Tuning a minibinder against regX3

The target is the sensory transduction protein regX3 from a Lachnospiraceae bacterium.

Target sequence: MELISRVKALLRRTKDMVETPVLTSGSIEVDTEKRIVTVNGAVCELTFKEFELLKMLLINQGIVLSRNKIMDQVWGFDYEGESRTVDMHIKTLRQKLGEGGGAIKTVRNVGYVMGR

Starting binder sequence: SPIVRMVEEVTDALYDEVAYNDGLPYKEIIKKIKEIIAFIEEALKYLSGENAKEVRKKLKDWKRHLAHFKEELANQ

Backbone model:
């Protein structure tokens, strides 16, 4: 009984330091294992790239991510497309998130940040 | 190249007319992208060699953006 409780406490601390399967910002909730996105509890259908873009923004909440960094991580460093590809996907992602899309802030001439 | 840079500057200026309007319907974004493509296609009539090759790459990118919004509009 006591040993199991100590093991659980240790595992909880380790899990908190590594990762969580669910990411949130305000009304947006993303289950990364099931790849389910909800906004105020309503399911939000995203393309594969829109989902990966949202996931990256949530993992880096509060950090301004450059368009080039987003391109490298979501599309890959060997992707030959133009950096406006990021801008085009942000535009459709924001619209699909509805009221939740306001959490994604544009940093003009730099990139994007997920607000709290 | 100055000509490639000029094409890029004009296309950026055209898109900036709608870039920061978050409420704009997709059909208006599509209309703007078609205007950009038409400009690039007209510019290509006066280009050759490496300049034309570079501008064709930009045309391909804008056509991909057009397809992106057309597909999203069809899914609304």
């Amino acid at each position: 009984m006591e040993l199991i409780s100590r093991v659980k406490a240790l595992l909880r601390r380790t899990k908190d330091m590594v990762e969580t399967p669910v990411l949130t910002s305000g009304s947006i909730e993303v289950d990364t294992e099931k790849r389910i996105v909800t906004v105020n509890g309503a399911v939000c259908e995203l393309t594969f790239k829109e989902f990966e873009l949202l996931k990256m923004l949530l993992i880096n909440q509060g950090i301004v991510l450059s368009r080039n960094k987003i391109m490298d991580q979501v599309w890959g460093f060997d992707y030959e497309g133009e950096s406006r590809t990021v801008d085009m996907h942000i535009k459709t992602l924001r619209q699909k998130l509805g009221e939740g899309g306001g959490a994604i802030k544009t940093v003009r001439n730099v990139g994007y940040v997920m607000g709290r | 190249s100055p000509i490639v840079r000029m094409v890029e500057e004009v296309t950026d200026a055209l898109y900036d007319e709608v870039a920061y309007n978050d409420g704009l319907p997709y059909k208006e974004i599509i209309k703007k992208i078609k205007e950009i493509i038409a400009f690039i296609e007209e510019a290509l009539k006066y280009l050759s060699g490496e300049n034309a090759k570079e501008v064709r790459k930009k045309l391909k990118d804008w056509k991909r953006h057009l397809a992106h919004f057309k597909e999203e509009l069809a899914n609304q």

Every structure and change in binding described here is a computer prediction, not a measurement.

1. Q: What happens when the starting binder takes Ala19→Ile in helix 1 and Glu72→Gln in helix 3? A: The pair is expected to hurt, so the starting design remains the baseline. There, Ala19 makes a backbone hydrogen bond to target Lys91, while Glu72 rests on target Thr92 and forms a salt bridge with Lys96, despite lying near the target's Glu50. The mutant has no reliable bound structure. Losing the charge that pairs with Lys96 could be responsible, as could the bulkier, branched isoleucine.

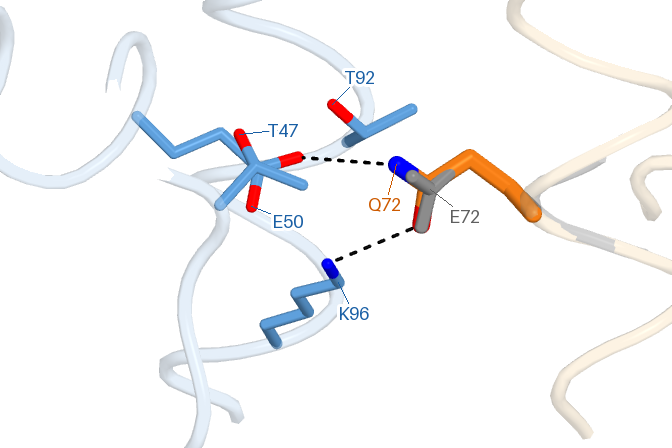
Binder Glu72→Gln, with the old side chain in gray, the new one in orange, and target Thr47, Glu50, Thr92 and Lys96 in blue. In every panel, a dashed line is a polar contact in that particular model; only those that persist from model to model count as bonds in the text.

2. Q: How does the binder respond to His65→Glu in helix 3? A: This mutant outperforms the baseline in silico by a wide margin and replaces it. The histidine lies against target Arg84, Thr85 and Met88; glutamate leaves Arg84 and adds a hydrogen bond to Thr85, whose hydroxyl is a natural partner for a carboxylate. Binder Tyr15 also gains contact with target Glu82, and binder Val18 with target Met88 and Lys91. Meanwhile, binder Asp12 loses its salt bridge to Arg84, Trp62 its packing there, and Ala19 its bond to Lys91. The benefit may come from this wider adjustment as much as from the new hydrogen bond.

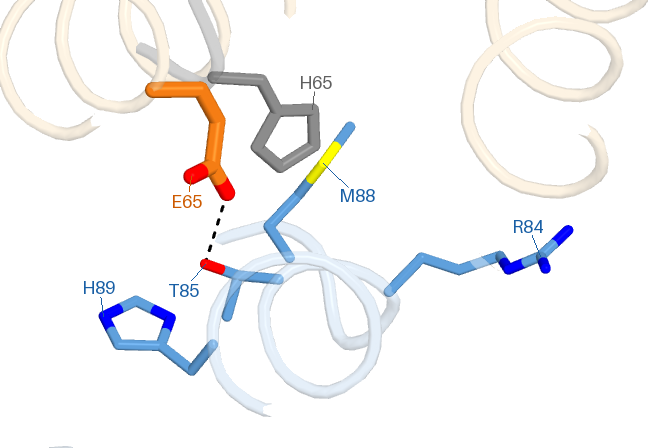
Binder His65→Glu beside target Arg84, Thr85, Met88 and His89.

3. Q: What about Asp12→Gln and Ala19→Lys in helix 1, with Tyr26→Asp in helix 2? A: The combination is computed to be strongly unfavorable. In the baseline, Asp12 grazes target Arg84, Ala19 sits against target Asp87, and Tyr26 covers target Lys91, Thr92 and Gln95. The mutant cannot be placed with confidence. A short aspartate probably cannot replace that broad ring, though the other substitutions may contribute.

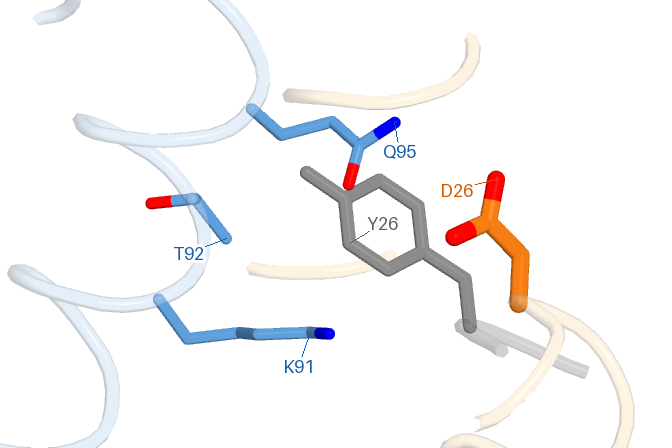
Binder Tyr26→Asp, laid onto the baseline pose, with target Lys91, Thr92 and Gln95.

4. Q: What does Tyr20→Glu in helix 1 do alone? A: It is predicted to destabilize the complex severely. The tyrosine leans on target Thr106 and Arg108 and hydrogen bonds to the backbone of target Asn109. Glutamate trades all this for a salt bridge with Arg108. In this baseline, the charge pair apparently does not repay what is lost.

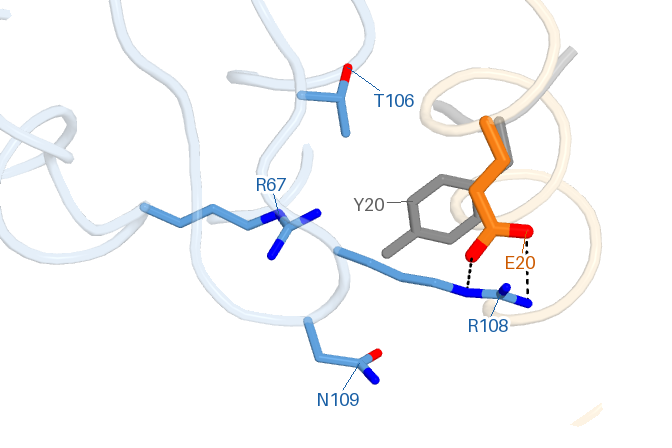
Binder Tyr20→Glu among target Arg67, Thr106, Arg108 and Asn109.

5. Q: How do Asp12→Trp in helix 1, Gly23→Tyr in the following loop and Asp61→Glu in helix 3 fare together? A: The mutant is expected to be a much weaker binder. Beforehand, Asp12 and Gly23 only brush target Arg84 and Lys91, respectively, while Asp61 touches target Glu82 and hydrogen bonds to its backbone. No dependable complex emerges afterward. The new rings may crowd their surroundings, or the longer acid may miss that backbone bond.

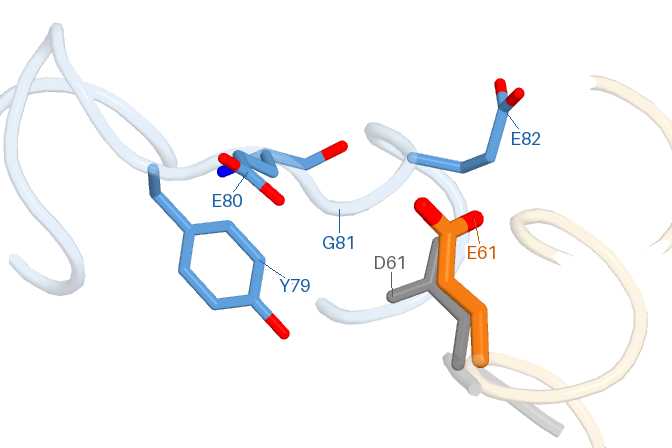
Binder Asp61→Glu next to target Tyr79, Glu80, Gly81 and Glu82.

6. Q: What is the effect of His68→Met in helix 3? A: It is expected to hurt badly. His68 nestles against target His89 and Thr92 and hydrogen bonds to the threonine. With methionine, the binder's placement becomes uncertain. A flexible, largely nonpolar chain offers neither the flat ring nor its hydrogen-bonding nitrogens, and this site may need both.

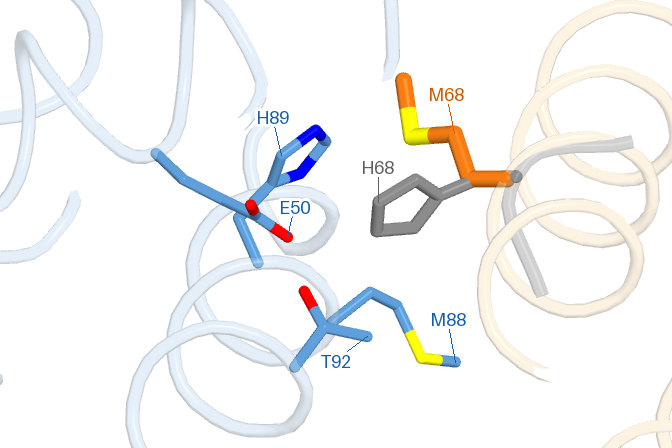
Binder His68→Met, overlaid on the baseline pose, with target Glu50, Met88, His89 and Thr92.

7. Q: How does Ala13→Glu in helix 1 compare with the baseline? A: It greatly underperforms in silico. Ala13 has no consistent contact with the target, yet the mutant lacks a trustworthy binding mode. The contacts do not explain this; a larger, charged side chain might disturb the binder's own fold.

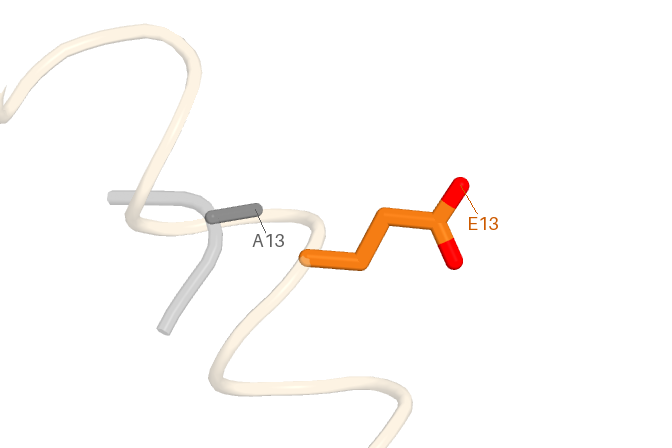
Binder Ala13→Glu, with no target residue close enough to draw.

8. Q: What follows from Tyr20→Glu in helix 1, Asp22→Pro in the loop and Tyr26→Leu in helix 2? A: The set is predicted to destabilize the complex greatly. Baseline Asp22 makes a backbone hydrogen bond to target Lys91 and a salt bridge with target Arg94, and both tyrosines lie against the target. The mutant's contacts cannot be read reliably. Proline removes the charge and restricts the backbone, but Tyr20→Glu is already costly alone, so the loop need not be the cause.

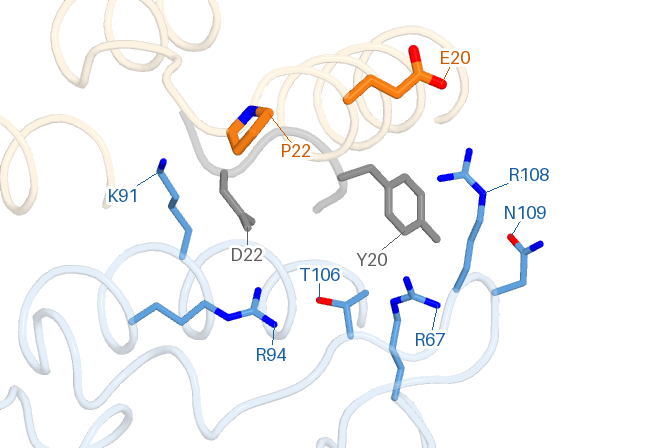
Binder Tyr20→Glu and Asp22→Pro, laid onto the baseline pose, near target Lys91, Arg94, Thr106 and Arg108.

9. Q: What about Ser1→Pro at the binder's N terminus, Asp12→Asn in helix 1 and Glu65→Tyr in helix 3? A: This is computed to be highly unfavorable. Position 1 makes no lasting target contact either way, and Asn12 gains a hydrogen bond to target Arg84. Tyr65 lies on target Arg84, Thr85 and Met88 without glutamate's hydrogen bond. Binder Ala19 regains its bond to target Lys91 and binder His68 its contact with Met88, but Tyr15 and Val18 lose the packing they gained in mutant 2. This drift toward the starting arrangement may explain the result.

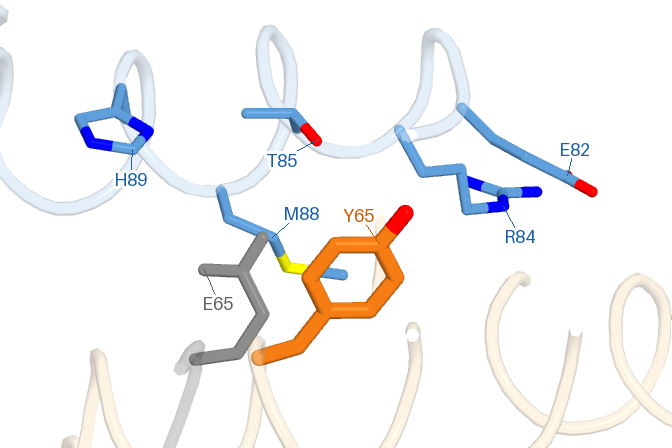
Binder Glu65→Tyr with target Glu82, Arg84, Thr85, Met88 and His89.

10. Q: How does Tyr26→Phe in helix 2 combine with Glu65→Asn and Phe69→Tyr in helix 3? A: The mutant is expected to be a far weaker binder. In the baseline, Tyr26 and Phe69 both press against target Lys91 and Thr92, Phe69 also meets target Met88, and Glu65 bonds to target Thr85. No convincing bound arrangement remains. One ring loses a hydroxyl and the other gains one that may be hard to bury, but neither effect is separable from the change at 65.

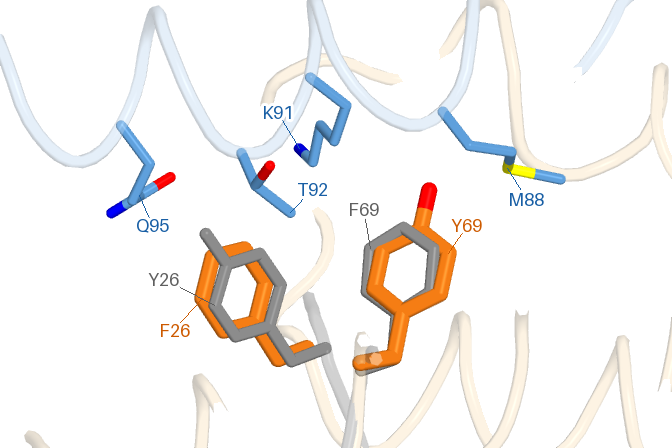
Binder Phe69→Tyr and Tyr26→Phe, superimposed on the baseline pose, with target Met88, Lys91, Thr92 and Gln95.

11. Q: What if Tyr20→Glu in helix 1 is paired with Trp62→Phe in helix 3? A: The pair underperforms heavily in silico. Trp62 normally rests on target Met88, and Tyr20 on target Thr106 and Arg108. Unlike Tyr20→Glu alone, this mutant has no well-defined position on the target, which hints that the smaller ring at 62 covers the methionine less well.

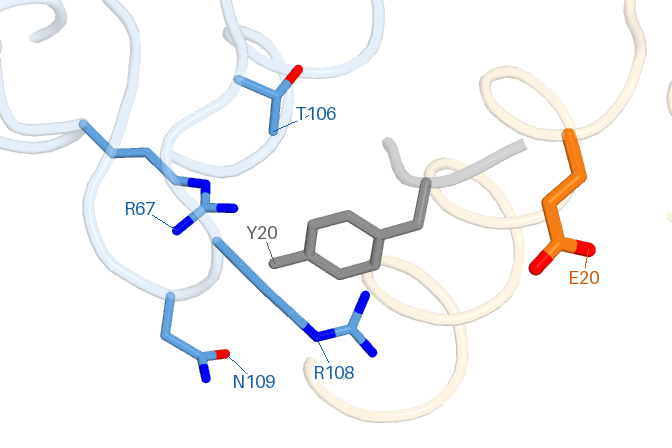
Binder Tyr20→Glu, laid onto the baseline pose, with target Arg67, Thr106, Arg108 and Asn109.

12. Q: What comes of Glu8→Asp and Tyr20→Glu in helix 1, with Glu65→His in helix 3? A: The trio is predicted to stabilize the complex and becomes the baseline. Position 8 has no regular target contact before or after. Glu20 gives up the tyrosine's contacts with target Thr106 and Asn109, but now packs against Arg108 as well as forming a salt bridge with it. His65 stays on target Thr85 and Met88, without the hydrogen bond. Binder Asp12 recovers its salt bridge with target Arg84, Tyr15 hydrogen bonds to target Glu82, and Ala19 makes a backbone bond to target Arg94. Binder Asp61 loses its packing on Glu82, and binder Arg64 its bond to target Tyr79. Earlier single substitutions favor Tyr20 and Glu65, so the preferences at these positions appear to depend on the rest of the sequence.

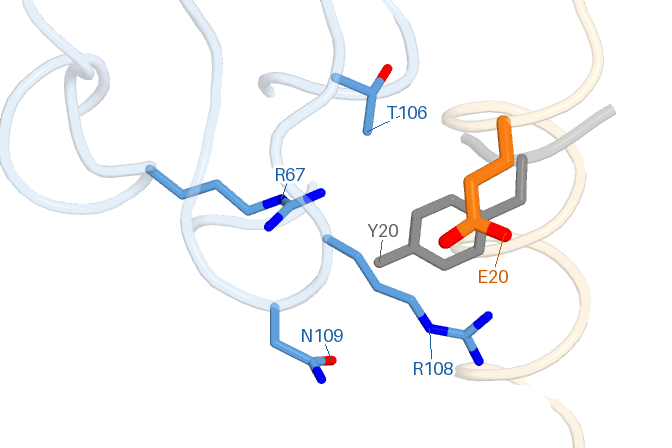
Binder Tyr20→Glu beside target Arg67, Thr106, Arg108 and Asn109.

13. Q: How does this baseline respond to Phe69→Glu in helix 3? A: The substitution is computed to be very unfavorable. The phenyl ring sits against target Met88, Lys91 and Thr92, and without it the modelled complex is unreliable. A nearby lysine might seem to invite an acid, but much of a lysine is hydrocarbon, and this patch probably needs nonpolar cover.

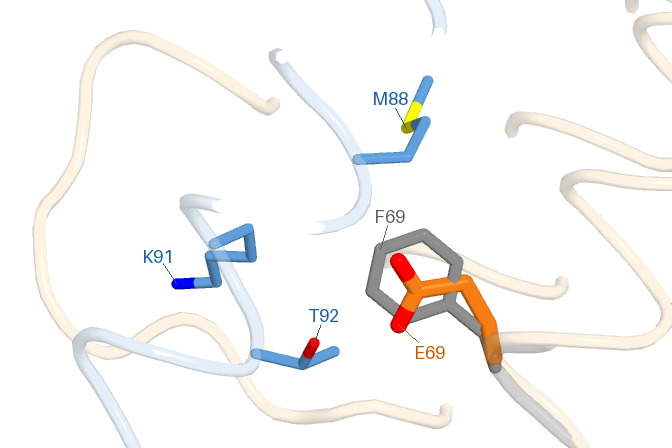
Binder Phe69→Glu, overlaid on the baseline pose, with target Met88, Lys91 and Thr92.

14. Q: What does Tyr26→Trp in helix 2 do? A: It is expected to hurt a great deal. Tyrosine fits against target Lys91, Thr92 and Gln95, whereas the tryptophan mutant cannot be positioned with any certainty. Being aromatic is apparently not enough: the larger ring system may fit poorly, or the hydroxyl may matter.

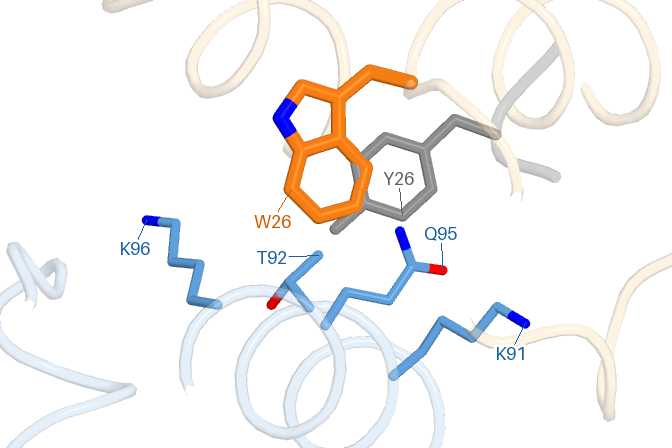
Binder Tyr26→Trp near target Lys91, Thr92, Gln95 and Lys96.

15. Q: What about Asp12→Asn in helix 1 with Leu24→Asn in the loop? A: The mutant is expected to bind much more weakly. Baseline Asp12 forms a salt bridge with target Arg84, and Leu24 makes a backbone hydrogen bond to target Lys91. The new interface is too uncertain to describe. Asn12 lacks the charge, and although a backbone bond needs no particular side chain, leucine may help hold the loop in position to make it.

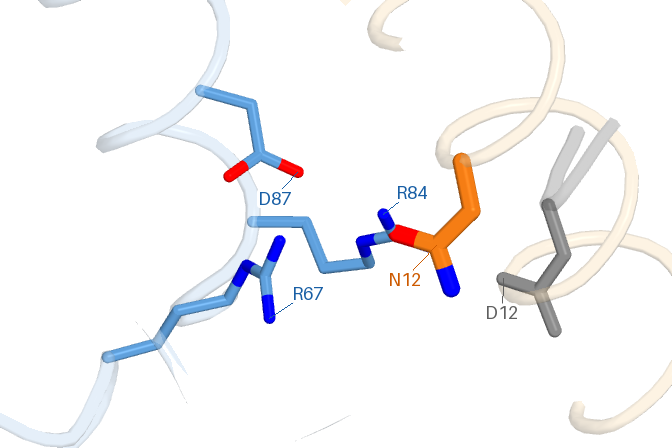
Binder Asp12→Asn, laid onto the baseline pose, with target Arg67, Arg84 and Asp87.

16. Q: How do Asp8→Glu in helix 1, Asp22→Pro in the loop and Trp62→Phe in helix 3 perform? A: They are predicted to destabilize the complex sharply. Asp8 has no persistent target partner, but Asp22 engages target Lys91 and Arg94, and Trp62 covers target Met88. With no credible structure for the mutant complex, a distorted loop and thinner packing on the methionine both remain plausible causes.

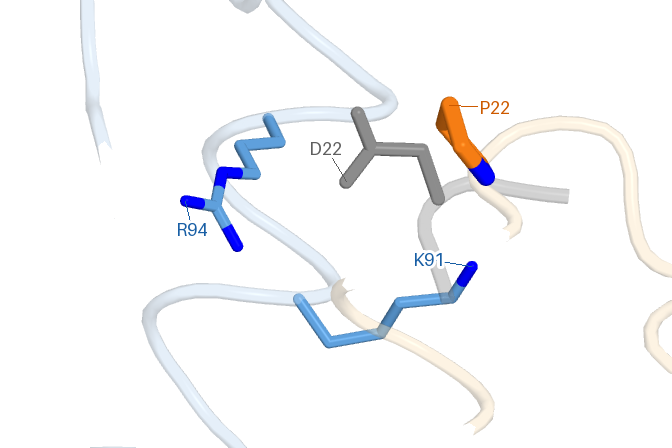
Binder Asp22→Pro, superimposed on the baseline pose, with target Lys91 and Arg94.

17. Q: What happens with Gly23→Ala and Leu24→His in the loop, plus His65→Gly in helix 3? A: This mutant underperforms by a wide margin in silico. In the baseline, Gly23 skims target Lys91, Leu24 makes a backbone bond to it, and His65 lies on target Thr85 and Met88. Where the mutant sits is unclear. Glycine at 65 removes the side chain and tends to loosen helices, though the loop substitutions may share the blame.

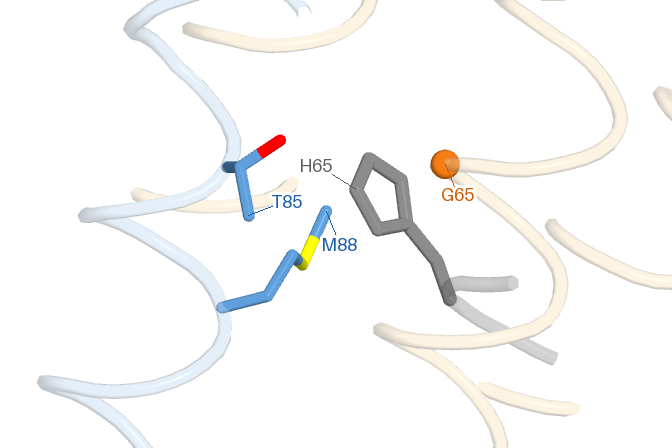
Binder His65→Gly, overlaid on the baseline pose, with target Thr85 and Met88.

18. Q: What about Asp12→Asn in helix 1 with Gly23→Glu in the loop? A: The pair is expected to help, and both substitutions are kept. Asn12 only grazes target Arg84, where aspartate makes a salt bridge, and Glu23 has as little contact with target Lys91 as glycine does. Binder Asp22 also loses its salt bridge with target Arg94, so the contacts do not explain the gain. Since mutant 15 also carries Asn12, the contrast points to the differences in the loop.

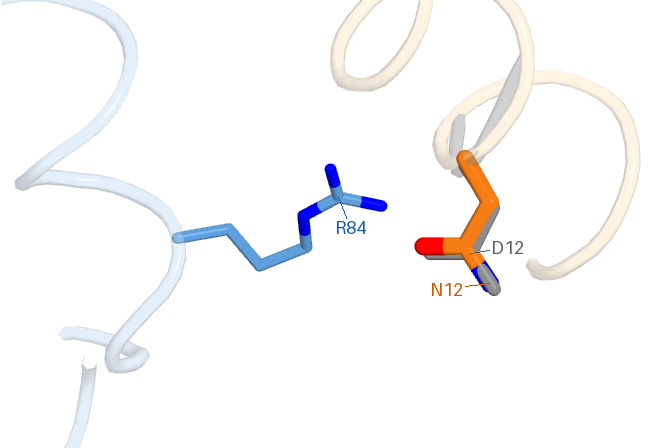
Binder Asp12→Asn beside target Arg84.

The best design overall is mutant 18, which is expected to be a much stronger binder than the start and has a confidently predicted interface. It carries Glu8→Asp, Asp12→Asn, Tyr20→Glu and Gly23→Glu, with position 65 back at histidine.

Final sequence: SPIVRMVDEVTNALYDEVAENDELPYKEIIKKIKEIIAFIEEALKYLSGENAKEVRKKLKDWKRHLAHFKEELANQ

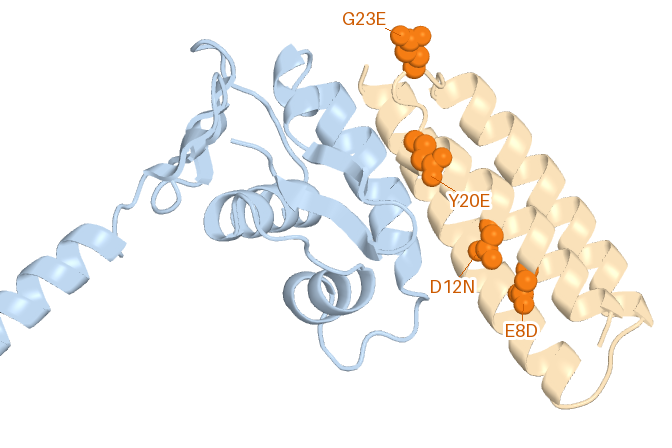
The final complex, with the target in pale blue, the binder in pale orange and side chains that differ from the start as orange spheres.

So what does regX3 want from a binder? The predictions favor well-fitted rings over the target helix bearing Met88, Lys91 and Thr92. Single substitutions make the clearest case for tyrosine at binder position 26, a hydrogen-bonding histidine at 68 and a nonpolar phenylalanine at 69. Binder Tyr15, Val18, Ile29 and Trp62 complete the modelled packing, though none is tested alone.

Around this core, the favored design sets acids against the target's basic residues: binder Asp16 with Arg84, Glu20 with Arg108, and Glu72 with Lys96. Binder Lys58 pairs with target Glu82, and loop residues Asp22 and Leu24 hold target Lys91 through backbone hydrogen bonds. Binder positions 20 and 65 are best judged together, since Glu65 is favored alongside Tyr20, while Glu20 is favored here only in the company of His65 and Asp8.

The predictions argue against tryptophan at binder position 26, methionine at 68, and glutamate at 69 or 13. Proline at 22, phenylalanine at 62 and polar replacements for Leu24 also look risky, although they appear only in combinations. A new salt bridge is no guarantee of a predicted gain, especially when it costs existing packing.